# Designing a minibinder against a DUF192 domain-containing protein

Our target was a DUF192 domain-containing protein from Bacillales.

Target sequence: MQVIDRQTNQLIVQDLKTAYTFWARLKGLMMTKSLSENAGLHIAPCPSIHTFFMTYSIDVIYLNERKEVIGIEENLSPGKIGRRFSGAKSVIELPAGRIREVSITAGQVLAFVNGENEQVS

Starting binder sequence: GRPPLSFEEIMRRLDAVEAFFKRVVRAQGAKGEPAEAREAIATFERKMRGFRRDLRRLARRSPAAFNKLAQDFIEHYNEKLDRMEAELAAR

Co-folded model of the target and the binder:
């Protein structure tokens, strides 16, 4: 599954992993897996994140119900709690530097797309 | 903004977080996923042993950094587990 800017079709995430189930979100609390360079992790429902147990920095995108970017955090180091953004319903975790590389900004509305089938987020 | 806590109080609260995690995991596992629950508990216990060890070292080097890291962890995990427990109760 990919993430694109809905208006421009700009590629934001090439390989989106998801943590939507109870077990997947619970496993996220233990940080048992690393994030590859071309991946992102969408966690929903999730208004905030942490980097406890991590050994590397990440970038974070905060989304409202409409998948609009309402906040970003670049280079969040291990052992931290991410910022709170009012109205955040979910987050996308990205490799550190990805936000700057793609120039992600607040106000962008994202679309989650499957290469074969339509997926509605 | 938070008041600092004693080392003993922080460790007590960490024990409470671990117990809370296990309670939520066991409640979910009782819905037909007992092997997943056992694995998650074992993994978290291992992570918490390492974390406690690192926190004890940090407390000796920098009591202020120890307090900040430990309280951030406790607050965040309690909040997440509260939401997940409420989600289970709503099913």
């Amino acid at each position: 599954m990919q993430v694109i800017d809905r208006q421009t079709n700009q590629l934001i995430v090439q390989d989106l992993k998801t943590a939507y189930t109870f077990w997947a979100r619970l496993k996220g609390l233990m940080m048992t897996k690393s994030l590859s360079e071309n991946a992102g992790l969408h966690i929903a429902p999730c208004p905030s994140i942490h980097t406890f147990f991590m050994t590397y920095s990440i970038d974070v995108i905060y989304l409202n119900e409409r998948k609009e970017v309402i906040g970003i955090e670049e280079n969040l180091s291990p052992g931290k709690i991410g910022r709170r953004f009012s109205g955040a319903k979910s987050v996308i975790e990205l490799p550190a530097g990805r936000i700057r590389e793609v120039s992600i900004t607040a106000g962008q509305v994202l679309a989650f797309v499957n290469g074969e089938n339509e997926q509605v987020s | 903004g938070r008041p600092p806590l004693s080392f003993e109080e922080i460790m007590r609260r960490l024990d409470a977080v671990e117990a809370f995690f296990k309670r939520v995991v066991r409640a979910q596992g009782a819905k037909g996923e007992p092997a997943e629950a056992r694995e998650a508990i074992a993994t978290f216990e291992r992570k918490m042993r390492g974390f406690r060890r690192d926190l004890r070292r940090l407390a000796r080097r920098s009591p202020a950094a120890f307090n900040k890291l430990a309280q951030d962890f406790i607050e965040h995990y309690n909040e997440k587990l509260d939401r997940m427990e409420a989600e289970l109760a709503a099913r």

Nothing here was measured in a laboratory: the structures and the effects on binding are all computed predictions.

## Around the target's His50, Phe52 and Met30

Let's begin on the binder's third helix. With histidine 76 to alanine, the predicted grip on the target tightened. His76 had rested against the target's Ser48, Ile49, His50, Phe52 and Ile81. Alanine let go of Ser48 and Ile49 but kept the others, and the binder's Lys80 now reached the target's His50. One reading is that the histidine ring crowded this spot, while a methyl group let the helix settle against the loop. This design became the incumbent, the best so far and the base for further substitutions.

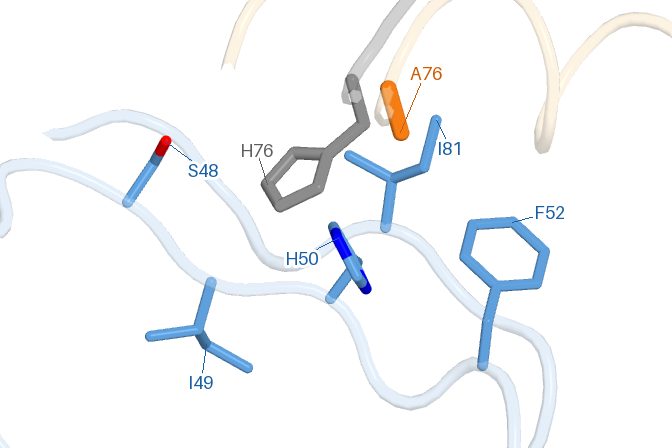
Histidine 76 to alanine, with the old side chain in gray, the new in orange, and the target's Ser48, Ile49, His50, Phe52 and Ile81 in blue. Dashes in these pictures mark polar contacts in a single prediction; the discussion ignores those that don't recur across predictions.

When tyrosine 77 to methionine and glutamate 87 to threonine were introduced, the computed verdict for binding was impairment. Tyr77 had hydrogen-bonded to the backbone of the target's Leu29 and lain against Leu29, His50, Phe52 and Phe53. Methionine kept only His50. Threonine, meanwhile, gave up the salt bridge from Glu87 to the target's Arg25. Either loss could have been responsible, and the incumbent stayed.

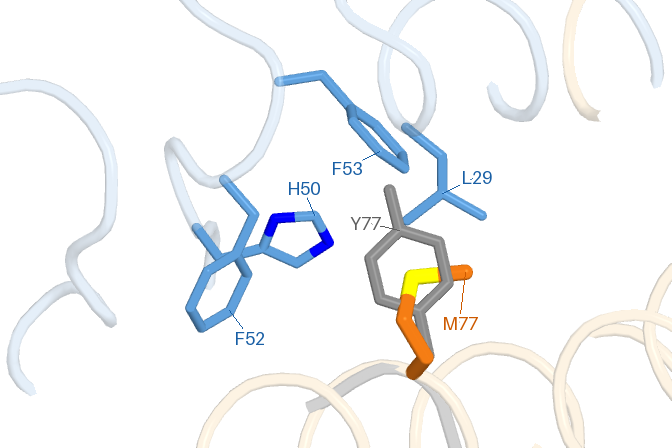
Tyrosine 77 to methionine, beside the target's Leu29, His50, Phe52 and Phe53.

Once threonine 43 to valine was in the sequence, predicted affinity was essentially unchanged. On the binder's second helix, Thr43 had touched the target's Met30, and valine touched Met31 as well. Trading a hydroxyl for a methyl suits such greasy neighbours, but it brought no clear benefit and was not kept.

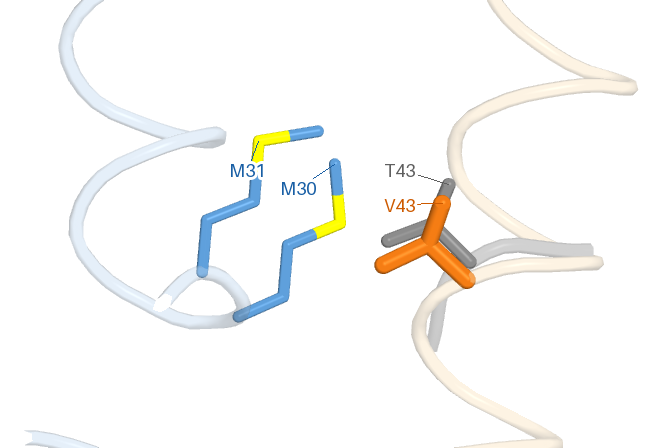
Threonine 43 to valine, beside the target's Met30 and Met31.

For phenylalanine 73 to isoleucine, the modelled effect on binding was strongly negative. From the third helix, Phe73 had met both Phe52 and Phe53 of the target, whereas isoleucine reached only Phe52. Its neighbours lost contacts too: the binder's Ala76 parted from the target's His50 and Ile81, and its Tyr77 from Phe53. I would infer that the broad ring helped seat this whole stretch of helix, which a shorter, branched side chain could not do. Phe73 stayed.

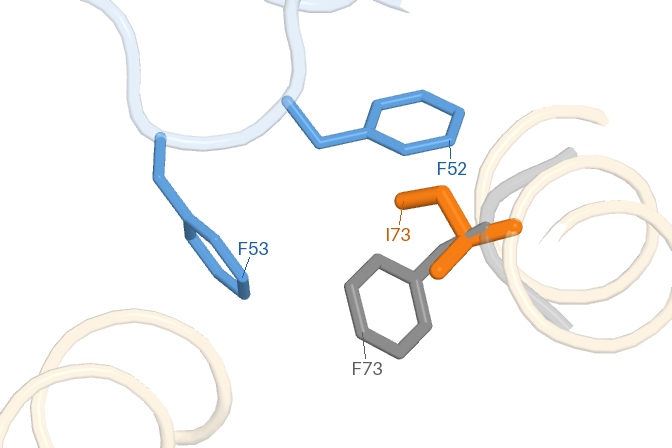
Phenylalanine 73 to isoleucine, facing the target's Phe52 and Phe53.

## Along the target from Phe22 to Met31

Glutamine 28 to valine was worth a look because it hardly moved predicted binding. On the binder's first helix, both side chains leaned on the target's Phe22 and Trp23. New contacts appeared elsewhere, including a salt bridge from the binder's Glu36 to the target's Lys27, yet they added up to no clear advantage. The incumbent stood.

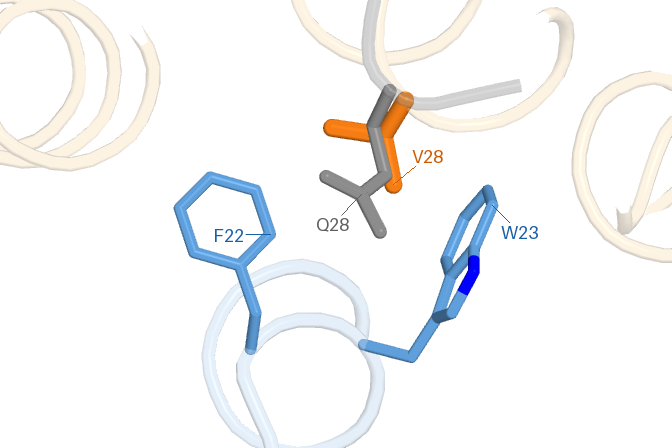
Glutamine 28 to valine, beside the target's Phe22 and Trp23.

What about a ring there? With glutamine 28 to phenylalanine, the modelled grip neither tightened nor loosened. You might expect an aromatic side chain to profit from the target's Phe22 and Trp23, but it simply met the same partners as glutamine. The position seemed tolerant of both size and polarity, and Gln28 remained.

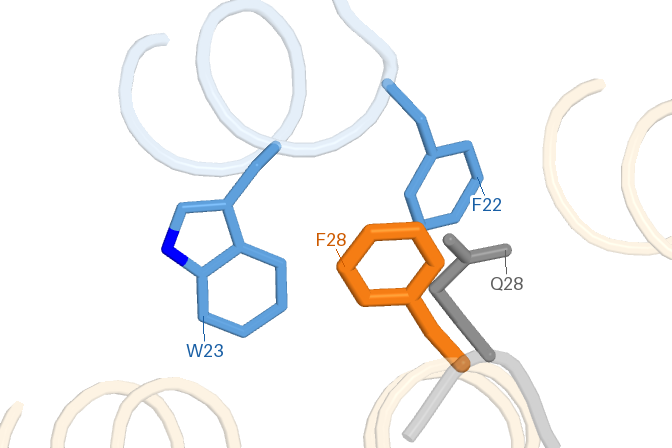
Glutamine 28 to phenylalanine, beside the target's Phe22 and Trp23.

When lysine 68 to glutamate and lysine 80 to leucine went into the third helix, the predicted verdict was no real change. Position 68 had no lasting contact with the target in either form. Lys80 had lain along the target's Leu29 and His50 and hydrogen-bonded to the backbone of Ser48, while leucine touched Leu29 and Met30. Notice that the binder's Tyr77 also lost its hydrogen bond to the target's backbone. Perhaps the new nonpolar contact compensated, or perhaps these bonds contributed little. Neither substitution was kept.

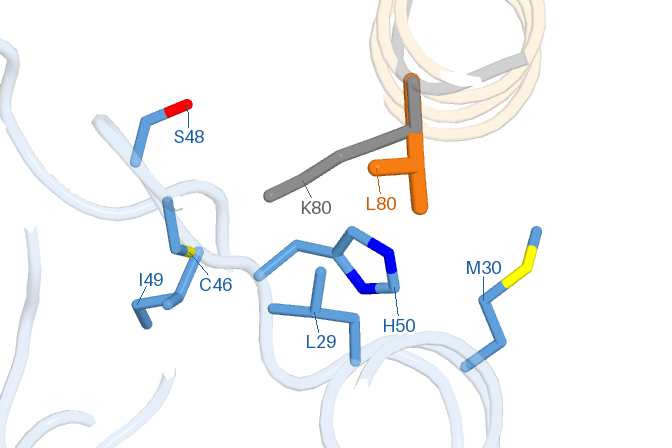
Lysine 80 to leucine, among target residues including Leu29, Met30, Ser48 and His50.

Once methionine 84 to lysine was in place, predicted affinity was far lower. Met84, further along the third helix, had nestled against the target's Phe22 and Leu26. With lysine, the binder could not be placed reliably on the target, so I have no new contacts to describe. The likely trouble was the cost of burying a charge against a hydrophobic surface. The incumbent kept its methionine.

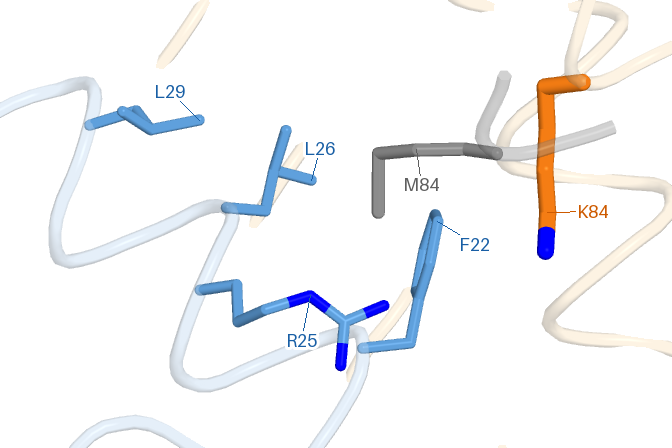
Methionine 84 to lysine, with the target's Phe22, Arg25, Leu26 and Leu29.

For threonine 43 to glutamate, the computed effect on binding was neutral. Where threonine had sat against the target's Met30, glutamate only grazed Met30 and Met31. Since neither valine nor a charged residue made much difference, position 43 probably carried little of the load. Thr43 was retained.

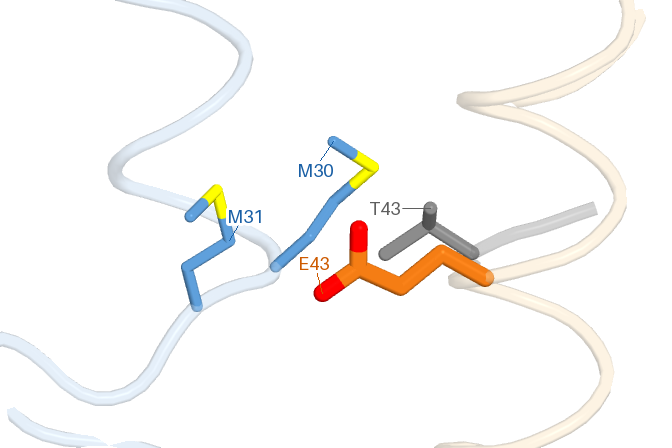
Threonine 43 to glutamate, near the target's Met30 and Met31.

## The target's aromatic side chains

The pairing of glutamate 36 to lysine with leucine 69 to tyrosine deserved a look because it improved predicted binding. On the second helix, Lys36 still touched the target's Trp23, though without the hydrogen bond that glutamate had made. On the third, Tyr69 kept leucine's contact with the target's Phe52 and extended to Gly79. The binder's Arg83 also picked up the target's Pro47. The larger ring may have covered the loop surface better, but neither substitution was tried alone, so we cannot assign the credit. Both went into the new incumbent.

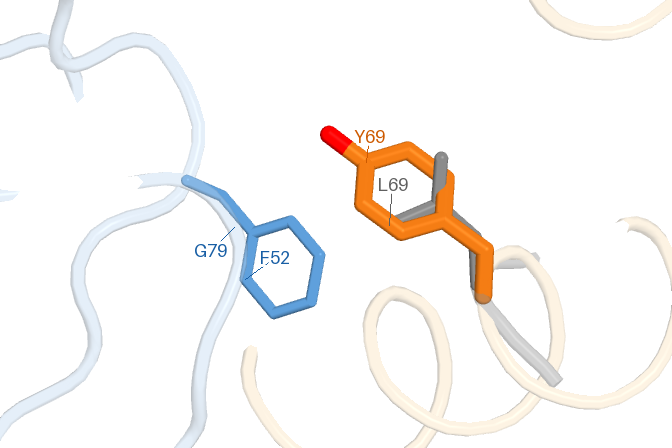
Leucine 69 to tyrosine, beside the target's Phe52 and Gly79.

With leucine 88 to valine and arginine 91 to glutamine, the predicted grip tightened. Near the end of the third helix, valine touched the target's Phe22, just as leucine had. Residue 91, in the binder's tail, had no settled partner on the target before or after. The contacts did not explain this gain. The design became the incumbent, carrying both substitutions forward.

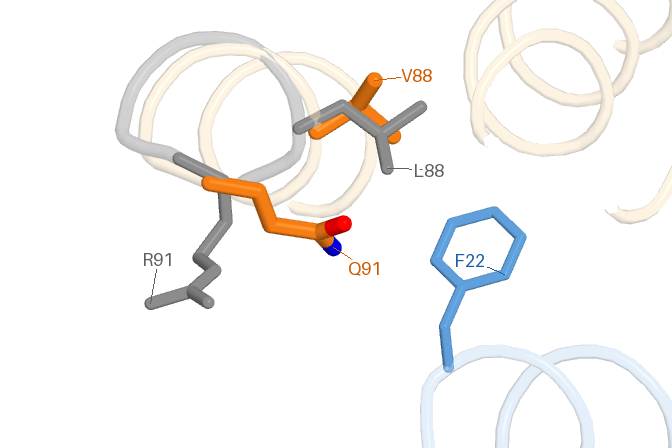
Leucine 88 to valine and arginine 91 to glutamine, with the target's Phe22.

When glutamate 33 to phenylalanine and tyrosine 77 to serine were introduced, the computed verdict for binding was severe impairment. In the loop after the binder's first helix, Phe33 stayed against the target's Trp23 but lacked glutamate's hydrogen bond. Ser77 held none of tyrosine's contacts with the target's Leu29, His50, Phe52 and Phe53. Both designs that replaced Tyr77 had fared badly, which suggests that its ring mattered, although each carried a second substitution. The incumbent was unchanged.

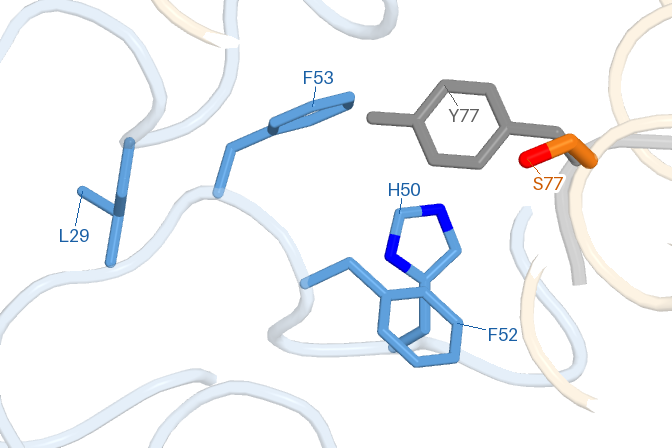
Tyrosine 77 to serine, with the target's Leu29, His50, Phe52 and Phe53.

Once alanine 76 to tyrosine and glutamate 79 to tyrosine were in the third helix, expected affinity was lower. Tyr76 reached the target's Ser48 and Ile49 and hydrogen-bonded to the Ser48 backbone, but it left Phe52. The binder's Lys80 lost its own bond to that backbone and its contact with His50. Tyr79 merely leaned on the target's Arg84, where glutamate had formed a salt bridge. Crowding at 76 would fit what we saw with histidine, though the missing charge pair could also explain the result. Neither tyrosine was kept.

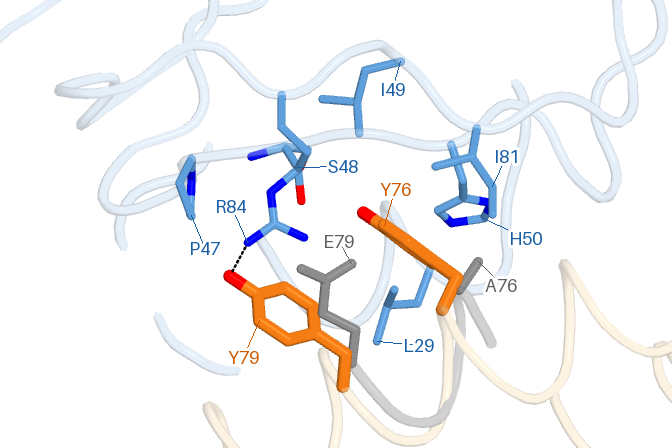
Alanine 76 to tyrosine and glutamate 79 to tyrosine, among target residues including Ser48, Ile49, His50, Ile81 and Arg84.

## Around the target's Phe22 and Leu29

For valine 88 to phenylalanine, the predicted effect on binding was negative. The ring kept valine's contact with the target's Phe22 and added Thr21, so the contacts alone did not account for the loss. A preference for a compact side chain would fit both this design and the earlier one that replaced leucine. Val88 stayed.

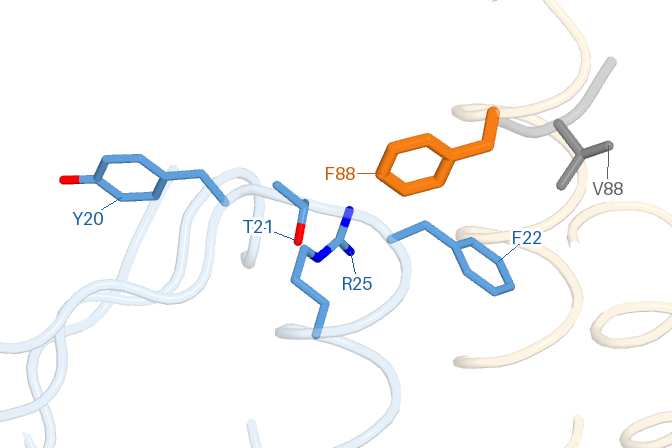
Valine 88 to phenylalanine, beside the target's Tyr20, Thr21, Phe22 and Arg25.

Glutamine 28 to methionine with lysine 80 to methionine merited a look because it left modelled binding about where it was. Met28 kept glutamine's partners, the target's Phe22 and Trp23. Met80 lay along the target's Leu29 and His50 as lysine had, without the hydrogen bond to Ser48. Together with the leucine design, this suggested that lysine's charged tip was dispensable when a nonpolar chain filled the space. The incumbent held.

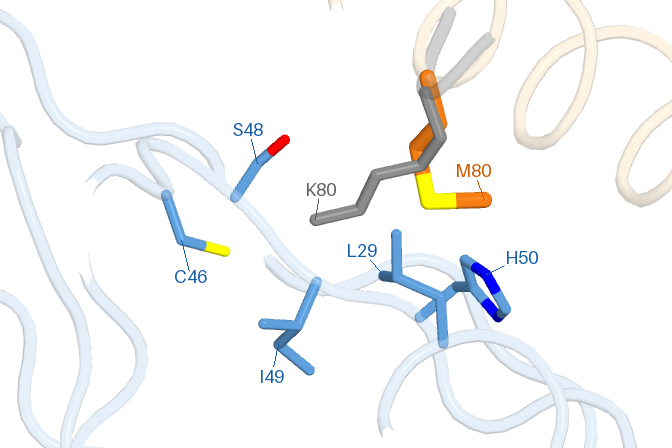
Lysine 80 to methionine, among target residues including Leu29, Ser48 and His50.

With alanine 40 to glutamine and methionine 84 to glutamine, the predicted grip loosened sharply. Ala40, on the second helix, had touched the target's Met30, and Met84 its Phe22, Arg25 and Leu26. No trustworthy bound arrangement emerged for this design. Glutamine is uncharged, so polarity at 84 could explain both this result and the one with lysine, but extra bulk at 40 may also have interfered. Both substitutions were set aside.

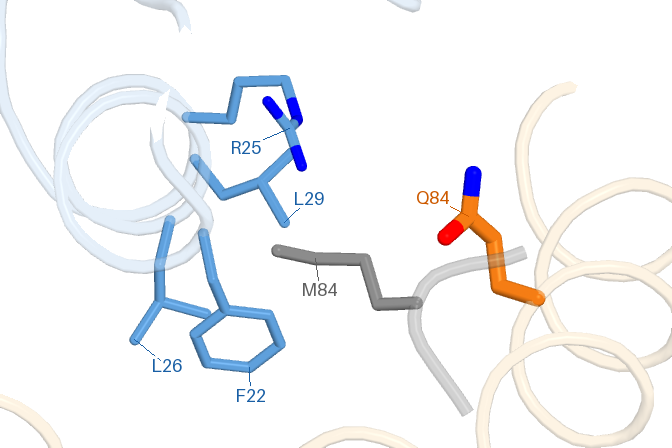
Methionine 84 to glutamine, laid onto the earlier design's pose, with the target's Phe22, Arg25, Leu26 and Leu29.

## The interface as a whole

The best design overall combined histidine 76 to alanine, glutamate 36 to lysine, leucine 69 to tyrosine, leucine 88 to valine and arginine 91 to glutamine. Its predicted binding was far better than that of the starting design, and its interface was modelled with confidence.

Final binder sequence: GRPPLSFEEIMRRLDAVEAFFKRVVRAQGAKGEPAKAREAIATFERKMRGFRRDLRRLARRSPAAFNKYAQDFIEAYNEKLDRMEAEVAAQ

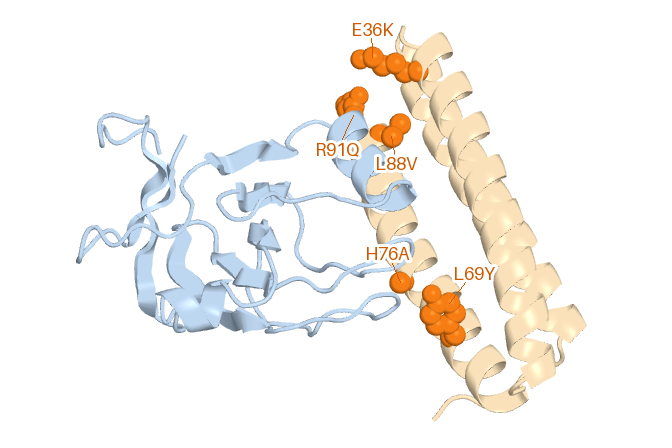
The whole final complex, with the target in pale blue, the binder in pale orange, and side chains that differ from the start as orange spheres.

So what did this target want from a binder? The predictions favored a largely hydrophobic face on the third helix, with aromatic rings at 73 and 77 against the target's Phe52 and Phe53, and methionine at 84 against its Phe22 and Leu26. Beside those large side chains they favored small ones, alanine at 76 and probably valine at 88. Tyr69 and Lys36 were favored as a pair. The best design also kept salt bridges from Glu79 and Glu87 to the target's Arg84 and Arg25, though their value was never isolated.

Binder positions 28, 43 and 80 tolerated everything tried there, and added nonpolar character gained nothing clear. The predictions argued against removing the rings at 73 or 77, putting charge or polarity at 84, and adding bulk at 76 or 88.